Interviewer: The target is a LuxR family transcriptional regulator from Bacteroidota: MNAISIVIADAQHLIRAGLRHLVSQDGRFQVIGEASDEDDLRQKLSALQPDVVILDYDQEGAFSISTINRLKKQHPNVRIMVMSDDDEKERIYKVLQLGVNGFLTKGCGEEEVFDAIKATAKGEKLFCTRVLDYLLEKSFPEQQQKPAERESVSCGPTPLSPREIEIVRHIARGLIAKEIASELNLSTHTIYTHRKNIMKKLNLSSASELILYAVDIGIVDGRQIPS

The starting minibinder is: SAEIFKMIASSLINPRRIPVDAINRFFRAVFGYEPKMSREEQLEVLRMLVRVGKKYSGSESIRVALRLSELRLREVEQ

Predicted starting complex, target first:
């Protein structure tokens, strides 16, 4: 079984040394070169033809997002795994669109690094959980990052009134507004107004999103969802 | 856009373990966005949600998300 050959591209010597040490612990991998800037990296790619390049593009004066584009043009078969602490959503998105296979932060665990190298070598996509969080996270203030209190009361009070909770339960059963209105002795207009207010309170955009939220916080039993 | 959700789905289908909470956040993000997409884009992302949901269907919340994806896909296909 042949080891996956790796070139490590990062301007910072200590980062390259740490990655080399980590990766070399596992016989499935072999670091065959290092690069400290784009010119060095292009030379190494031509000379060594690694299976995987580990790159931090976010290093002014050495690498950039444009580095990825140029490498892919000159070496269209190169497999790139990004390891970077860039947390700017628009920049991450741009990098992914350039066709990188892996994207991890430098804080990712050892197993995630090894899994990403393997996926990259196969031409597969692997993004660590923290990168997924950056891409999927609605813009929440950092004060929502005091989770112990919120997580410990996840089944506790909700911003919804008892009437609103009742309406959500009927929505989850698959009832349309007319049916809910009939069952609750309200007008259909009143039900539409409640649905709109519920969606606004929760900052939700669809019935599917609302139903999933309701299951997550325990208002609705998932077995009650039709089909 | 639909493209980013497709790239994320490709990562989630990779053989490895992803925490259920991250999978649920992915479903929620797509459910919030797909009504604003073109019909073609909706079909693409909802089909990918079904694939992800089937892979992770050991969790009750993922089974719910899968069911919702299937229902929504049928609505869009009509």
């Amino acid at each position: 079984m042949n080891a996956i050959s790796i070139v490590i591209a990062d301007a910072q010597h200590l980062i390259r040394a740490g990655l080399r040490h980590l990766v070399s612990q596992d016989g499935r991998f072999q670091v065959i070169g290092e690069a400290s800037d784009e010119d060095d990296l292009r030379q190494k790619l031509s000379a060594l033809q690694p299976d995987v390049v580990i790159l931090d593009y976010d290093q002014e004066g050495a690498f950039s997002i444009s580095t990825i584009n140029r490498l892919k043009k000159q070496h269209p078969n190169v497999r790139i795994m990004v390891m970077s602490d860039d947390d700017e959503k628009e920049r991450i998105y741009k990098v992914l669109q350039l066709g990188v296979n892996g994207f991890l932060t430098k804080g990712c665990g050892e197993e995630e690094v090894f899994d990403a190298i393997k996926a990259t070598a196969k031409g597969e996509k692997l993004f660590c959980t923290r990168v997924l969080d950056y891409l999927l996270e609605k813009s929440f203030p950092e004060q929502q990052q005091k989770p112990a209190e919120r997580e410990s009361v996840s089944c506790g009070p909700t911003p919804l009134s008892p009437r609103e909770i009742e309406i959500v339960r009927h929505i989850a059963r698959g009832l349309i507004a007319k049916e809910i209105a009939s069952e609750l002795n309200l007008s259909t207009h009143t039900i539409y107004t409640h649905r709109k207010n519920i969606m606004k309170k929760l900052n939700l955009s669809s019935a599917s999103e609302l139903i999933l939220y309701a299951v997550d916080i325990g208002i609705v039993d998932g077995r009650q969802i039709p089909s | 856009s639909a493209e980013i959700f497709k790239m994320i789905a490709s990562s989630l289908i990779n053989p490895r373990r992803i925490p259920v909470d991250a999978i649920n956040r992915f479903f929620r993000a797509v459910f919030g966005y797909e009504p604003k997409m073109s019909r073609e884009e909706q079909l693409e992302v909802l089909r990918m949600l079904v694939r992800v949901g089937k892979k992770y269907s050991g969790s009750e919340s993922i089974r719910v998300a899968l069911r919702l994806s299937e229902l929504r896909l049928r609505e869009v296909e009509q």

Designer: All structures and outcomes here are computed predictions, untested by experiment.

Interviewer: The first round is P15L, at a binder loop proline with no stable target contact. Would binding suffer?

Designer: No, predicted binding improves greatly, and this becomes the template. The leucine rests against target L126 and the binder shifts, bringing its I4 and F5 against target F140. The gain may come from the new nonpolar contact or from freeing the loop of proline's backbone constraint.

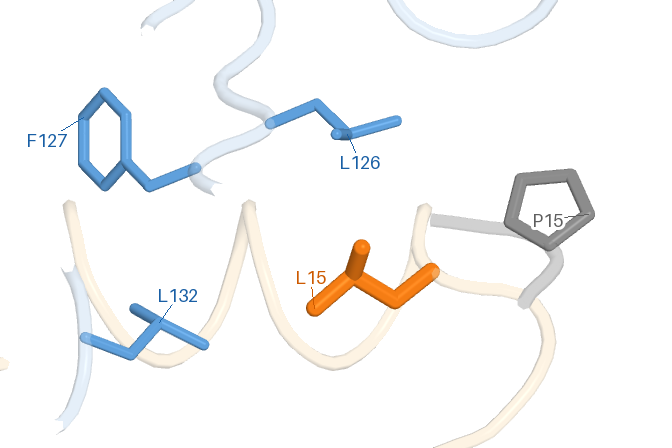
P15L near target L126, F127 and L132, with the old binder laid onto the new pose, the old side chain gray, the new one orange and target residues blue. Each close-up shows one of several predicted models, with close polar atoms joined by dashes; the text goes by what most predictions agree on, which may be fewer bonds.

Interviewer: In binder helix 1, S10 lies against target K125 and hydrogen-bonds to its backbone. Predict the consequence of S10Y for target engagement.

Designer: Much weaker engagement is expected, so serine stays. Tyrosine only grazes K125, the hydrogen bond disappears, and binder I4 moves off target L135, S139 and F140. The ring is probably too bulky for such a close approach to the backbone.

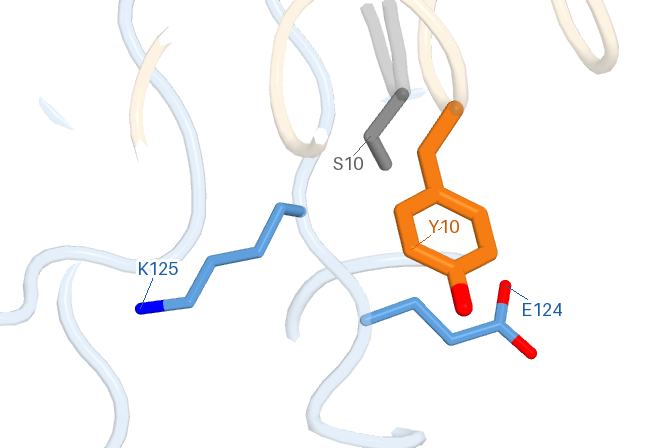
S10Y beside target E124 and K125.

Interviewer: Binder F5, in the same helix, leans on target F140. What's the verdict on F5Y?

Designer: Unfavourable, with weaker predicted binding. Tyrosine leaves F140 and merely brushes target S139, while binder I4 loses both residues. The added hydroxyl may suit this nonpolar contact poorly, and the template keeps phenylalanine.

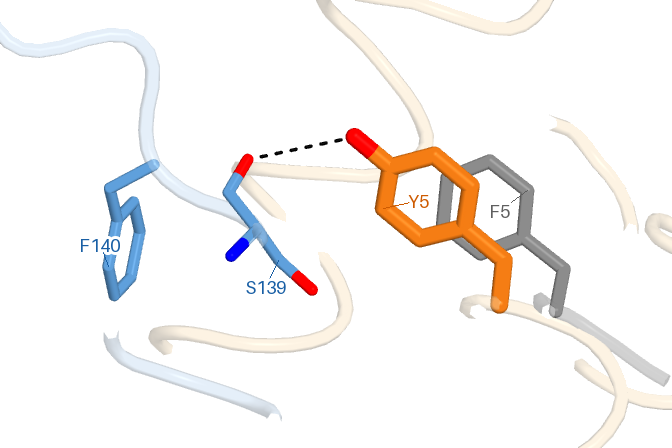
F5Y with target S139 and F140.

Interviewer: A22, in binder helix 2, scarcely reaches target D133 and L136. How does A22L fare against the template?

Designer: It fares better in the prediction and is carried forward. Leucine meets T129, L132, D133 and L136 along a target helix, and binder R25 gains a salt bridge to target E137. The longer nonpolar side chain seems to fill space that alanine leaves empty.

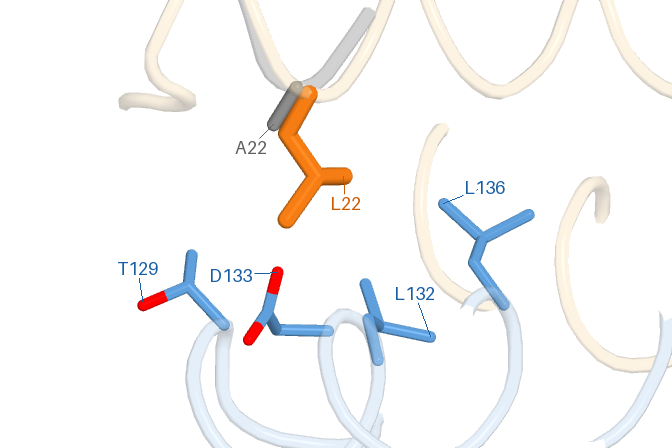
A22L facing target T129, L132, D133 and L136.

Interviewer: I8, in binder helix 1, sits against target L132, L135 and L136. Describe the binding consequence of I8Y.

Designer: Decline, the prediction says, so isoleucine stays. Tyrosine reaches the same leucines, but binder I4 loses target S139 and binder L22 loses target L136. A large ring with a polar tip may disturb the packing around this hydrophobic patch.

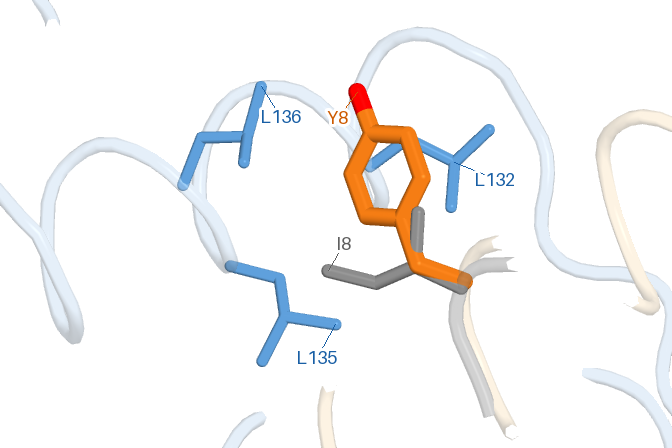
I8Y among target L132, L135 and L136.

Interviewer: Binder F5 contacts target F140, while R25 in helix 2 forms salt bridges with target D133 and E137 and a hydrogen bond with Q144. If F5R and R25L were made together, would binding suffer?

Designer: Yes, predicted binding suffers badly, and neither change is kept. The binder cannot be placed reliably, so there are no new contacts to describe. Giving up both an aromatic contact and charge pairing is a plausible cause, though their shares cannot be separated.

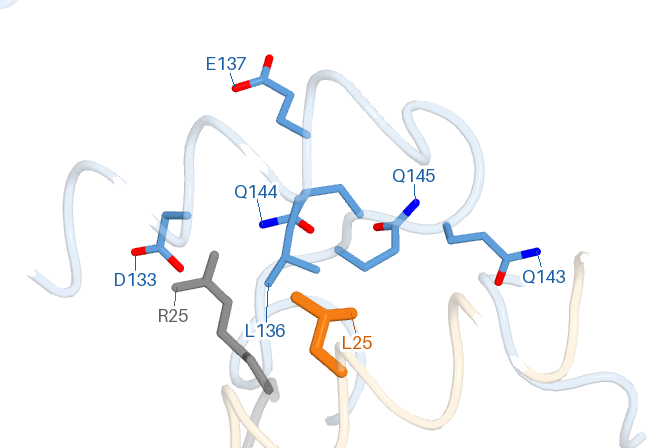
R25L with nearby target residues including D133, E137 and Q144.

Interviewer: In binder helix 4, L68 nestles against target I211 and L212. What do you predict for engagement with L68W?

Designer: Probably far weaker engagement, so the template stands. Tryptophan lies against the target's terminal loop at I225, P226 and S227 instead. The binder shifts, and its S10 loses the hydrogen bond to target K125. The large ring apparently cannot fit where leucine does.

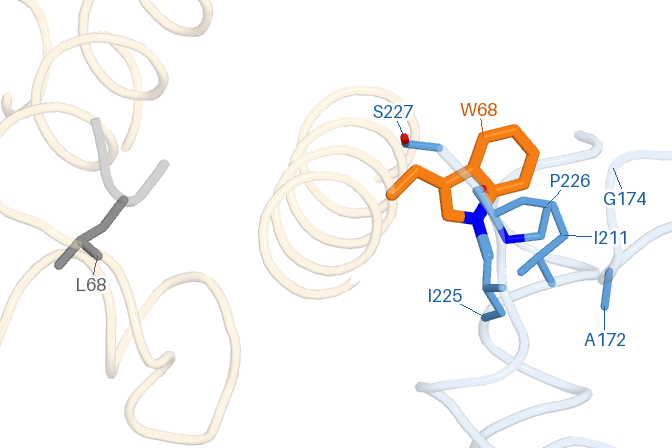
L68W near target I211, I225, P226 and S227, with the old binder laid onto the new pose.

Interviewer: Binder S1, at the chain's start, grazes target F140, and binder L22 covers target T129, L132, D133 and L136. What's the verdict on S1A with L22E?

Designer: Strongly unfavourable for predicted binding, and both are dropped. Alanine settles against F140. Glutamate keeps T129 and hydrogen-bonds to the D133 backbone, but loses the leucines and puts its negative charge near that aspartate's. Repulsion and lost packing are likely causes, although this round does not isolate L22E.

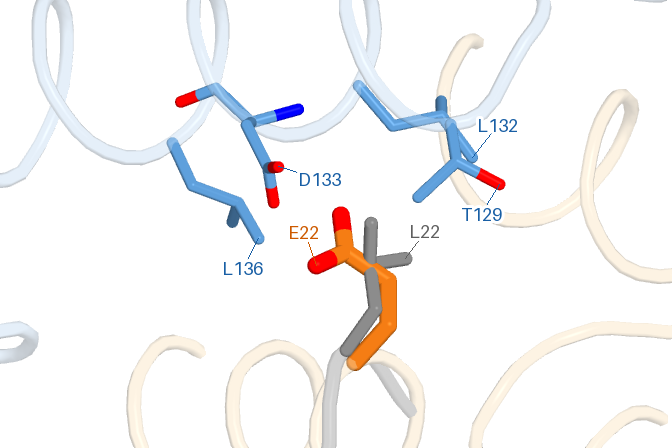
L22E beside target T129, L132, D133 and L136.

Interviewer: The binder's loop residue P19 brushes target T129, and its helix 4 residue L71 touches target P226 and S227. How does P19E with L71S fare?

Designer: About equally in the prediction, leaving the template as it is. Neither new side chain holds a lasting target contact. That suggests the leucine's contact with the target's tail contributes little, unless the changes offset each other.

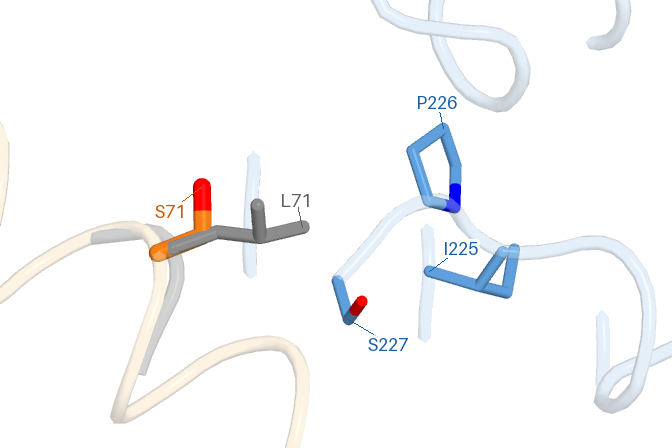
L71S near target I225, P226 and S227.

Interviewer: In helix 1, binder I4 meets target L135, S139 and F140, while binder S10 bonds to the backbone of target K125. Briefly, what follows from I4V with S10R?

Designer: A predicted decline, so neither is kept. The shorter valine retains only F140, and arginine skims K125 without the hydrogen bond. Either loss could matter, and arginine's behaviour echoes that of tyrosine at position 10.

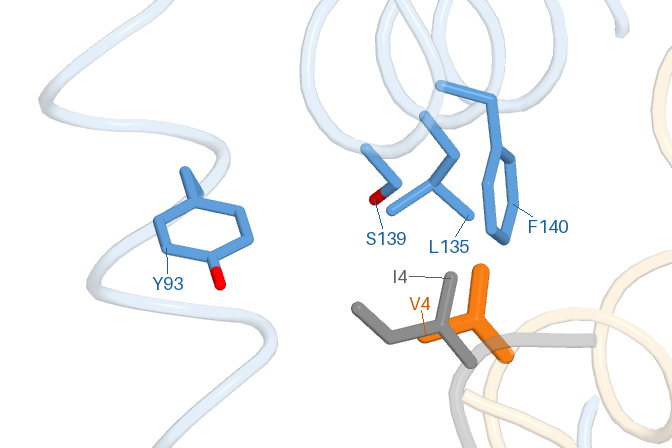
I4V with target Y93, L135, S139 and F140.

Interviewer: A29, in binder helix 2, rests on target F140. Would binding suffer with A29V?

Designer: Yes, it is predicted to weaken, and alanine stays. Valine adds target L136 and Q143, but binder L22 loses target D133 and L136, and binder S10 loses its hydrogen bond. The branched side chain may wedge the surfaces apart, gaining local contacts at the expense of others.

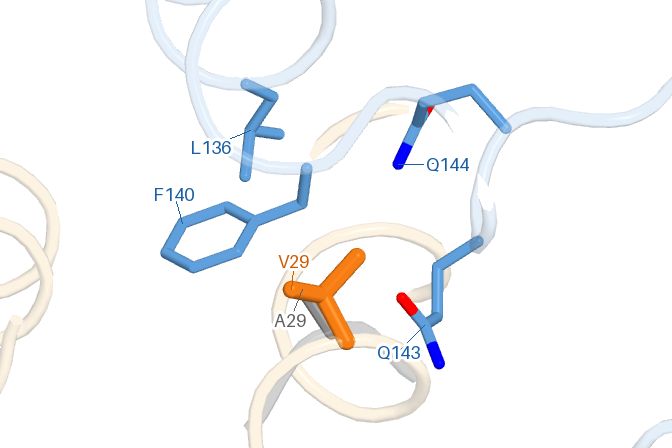
A29V facing target L136, F140, Q143 and Q144.

Interviewer: Binder L15 touches target L126 from its loop, while F27 in helix 2 has no stable target contact. Predict the consequence of L15S with F27V.

Designer: Stronger engagement is expected, and the pair enters the template. Serine only brushes target L126 and F127, valine grazes target L212, and binder P19 settles onto target T129. These contacts do not readily explain the gain, and neither change can take the credit alone. It does hint that losing proline matters more at position 15 than having leucine.

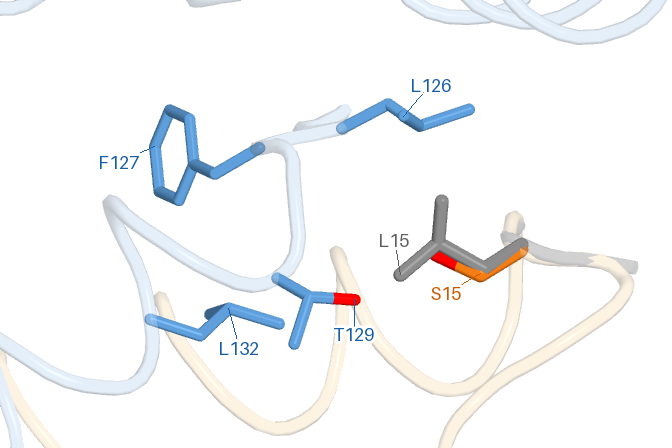
L15S near target L126, F127, T129 and L132.

Interviewer: Binder L68 now contacts target I211, L212 and I225. What's the verdict on L68I?

Designer: Neutral. Predicted binding is essentially unchanged, and leucine stays. Isoleucine holds the same partners and adds target S208. Set beside tryptophan, it suggests that this site accepts a medium-sized aliphatic side chain with either branching pattern.

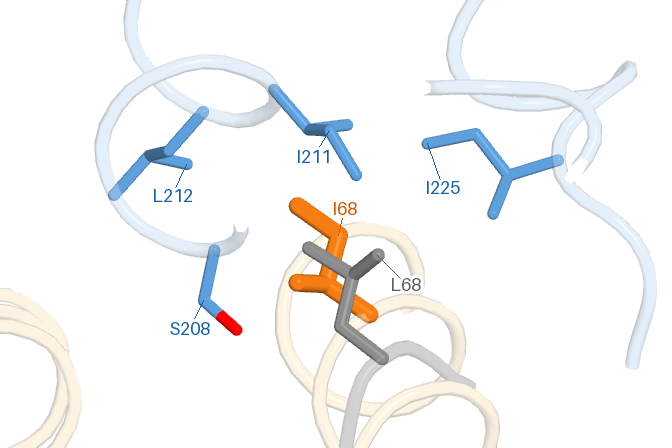
L68I among target S208, I211, L212 and I225.

Interviewer: Binder I8 still lies on target L132, L135 and L136. How does I8N compare with the template?

Designer: It fares far worse in the prediction and is set aside. No dependable bound arrangement emerges. Asparagine is close to isoleucine in size, but its amide needs hydrogen-bond partners that leucine side chains cannot offer, so burying it there is probably costly.

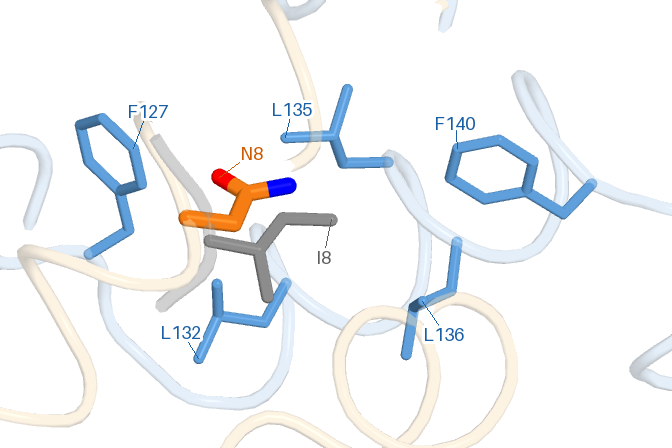
I8N laid onto the earlier design's pose, with target F127, L132, L135, L136 and F140.

Interviewer: F31, in binder helix 2, touches target S208 and L212, and its backbone hydrogen-bonds to target S206. Sum up the binding consequence of F31A.

Designer: A decline in predicted binding, so phenylalanine remains. Alanine preserves the backbone bond and the S208 contact but cannot reach L212. The ring's value probably lies in covering that leucine.

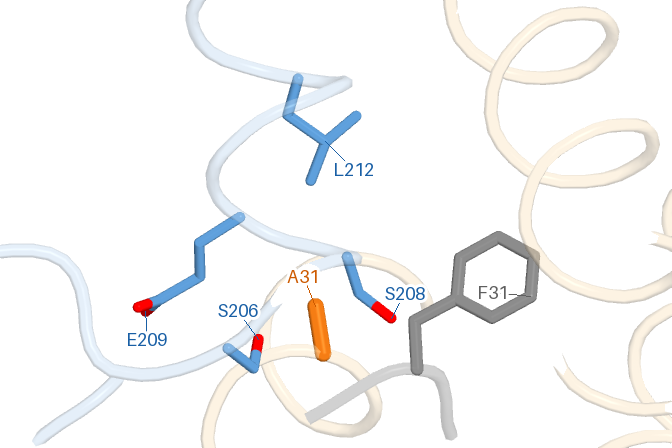
F31A beside target S206, S208, E209 and L212.

Interviewer: M7, in binder helix 1, lies against target K125 and F127, and binder L22 against target T129, L132 and L136. Would binding suffer with M7F and L22H together?

Designer: Yes, severely by prediction, and both are dropped. Phenylalanine contacts target Y93, L96 and Q97 instead, and binder S10 loses its bond to target K125. Histidine keeps T129 and hydrogen-bonds to target D133, but gives up the leucines, as glutamate does. Either the disturbed loop contacts or the lost hydrophobic packing could be responsible.

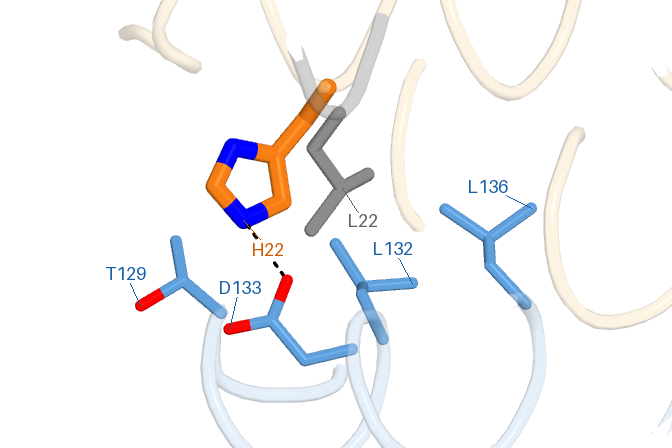
L22H facing target T129, L132, D133 and L136.

Interviewer: R67, in binder helix 4, only skims target I225, P226 and S227. Predict the consequence of R67H for engagement.

Designer: Probably no real change, so arginine stays. Histidine rests on I225 and hydrogen-bonds to the backbones of I225 and P226, while binder V64 loses target G222. The effects may cancel, or bonds to a possibly mobile tail may be worth little.

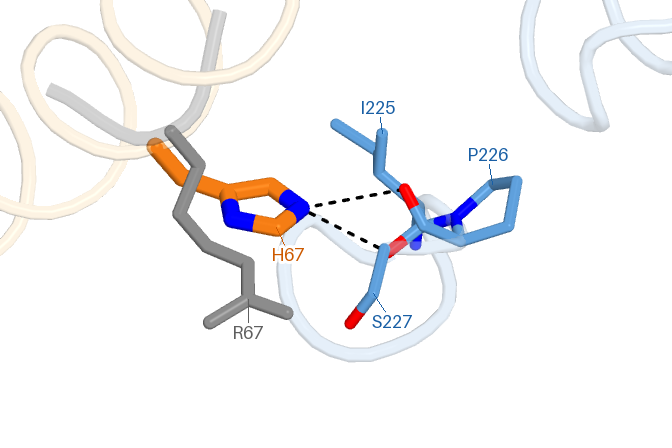
R67H near target I225, P226 and S227.

Interviewer: Which design ranks highest overall?

Designer: The template from round twelve, which differs from the start by P15S, A22L and F27V. It is predicted to bind far better than the start, with a confidently modelled interface.

Its sequence is: SAEIFKMIASSLINSRRIPVDLINRFVRAVFGYEPKMSREEQLEVLRMLVRVGKKYSGSESIRVALRLSELRLREVEQ

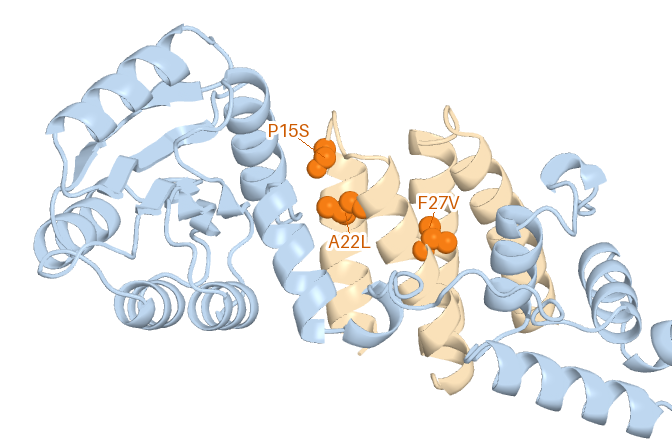
The whole final complex, with the target pale blue, the binder pale orange and the side chains that differ from the start as orange spheres.

Interviewer: What does this target want from a binder?

Designer: The predictions favour well-fitted nonpolar side chains along the target's L132, L135, L136 and F140. The binder supplies isoleucines at 4 and 8, phenylalanine at 5 and leucine at 22, with a small alanine at 29. A second patch around target I211 and L212 suits the ring of binder F31 and either leucine or isoleucine at 68.

Polar contacts border these patches in the model. Binder S10, S11 and N14 hydrogen-bond to the target backbone at K125 and F127, while binder R16 and R25 pair with target D115 and D133, respectively. Of these, only S10 is varied alone, so its small hydroxyl side chain has the clearest support. Binder positions 67 and 71, facing the target's tail, appear tolerant.

The predictions argue against proline at binder position 15, extra bulk at 10, 29 or 68, polar groups at 5 or 8, and trimming the ring at 31. Paired changes also cast doubt on charged or polar residues at 22. They favour filling open hydrophobic space, provided the neighbouring packing and backbone hydrogen bonds stay intact.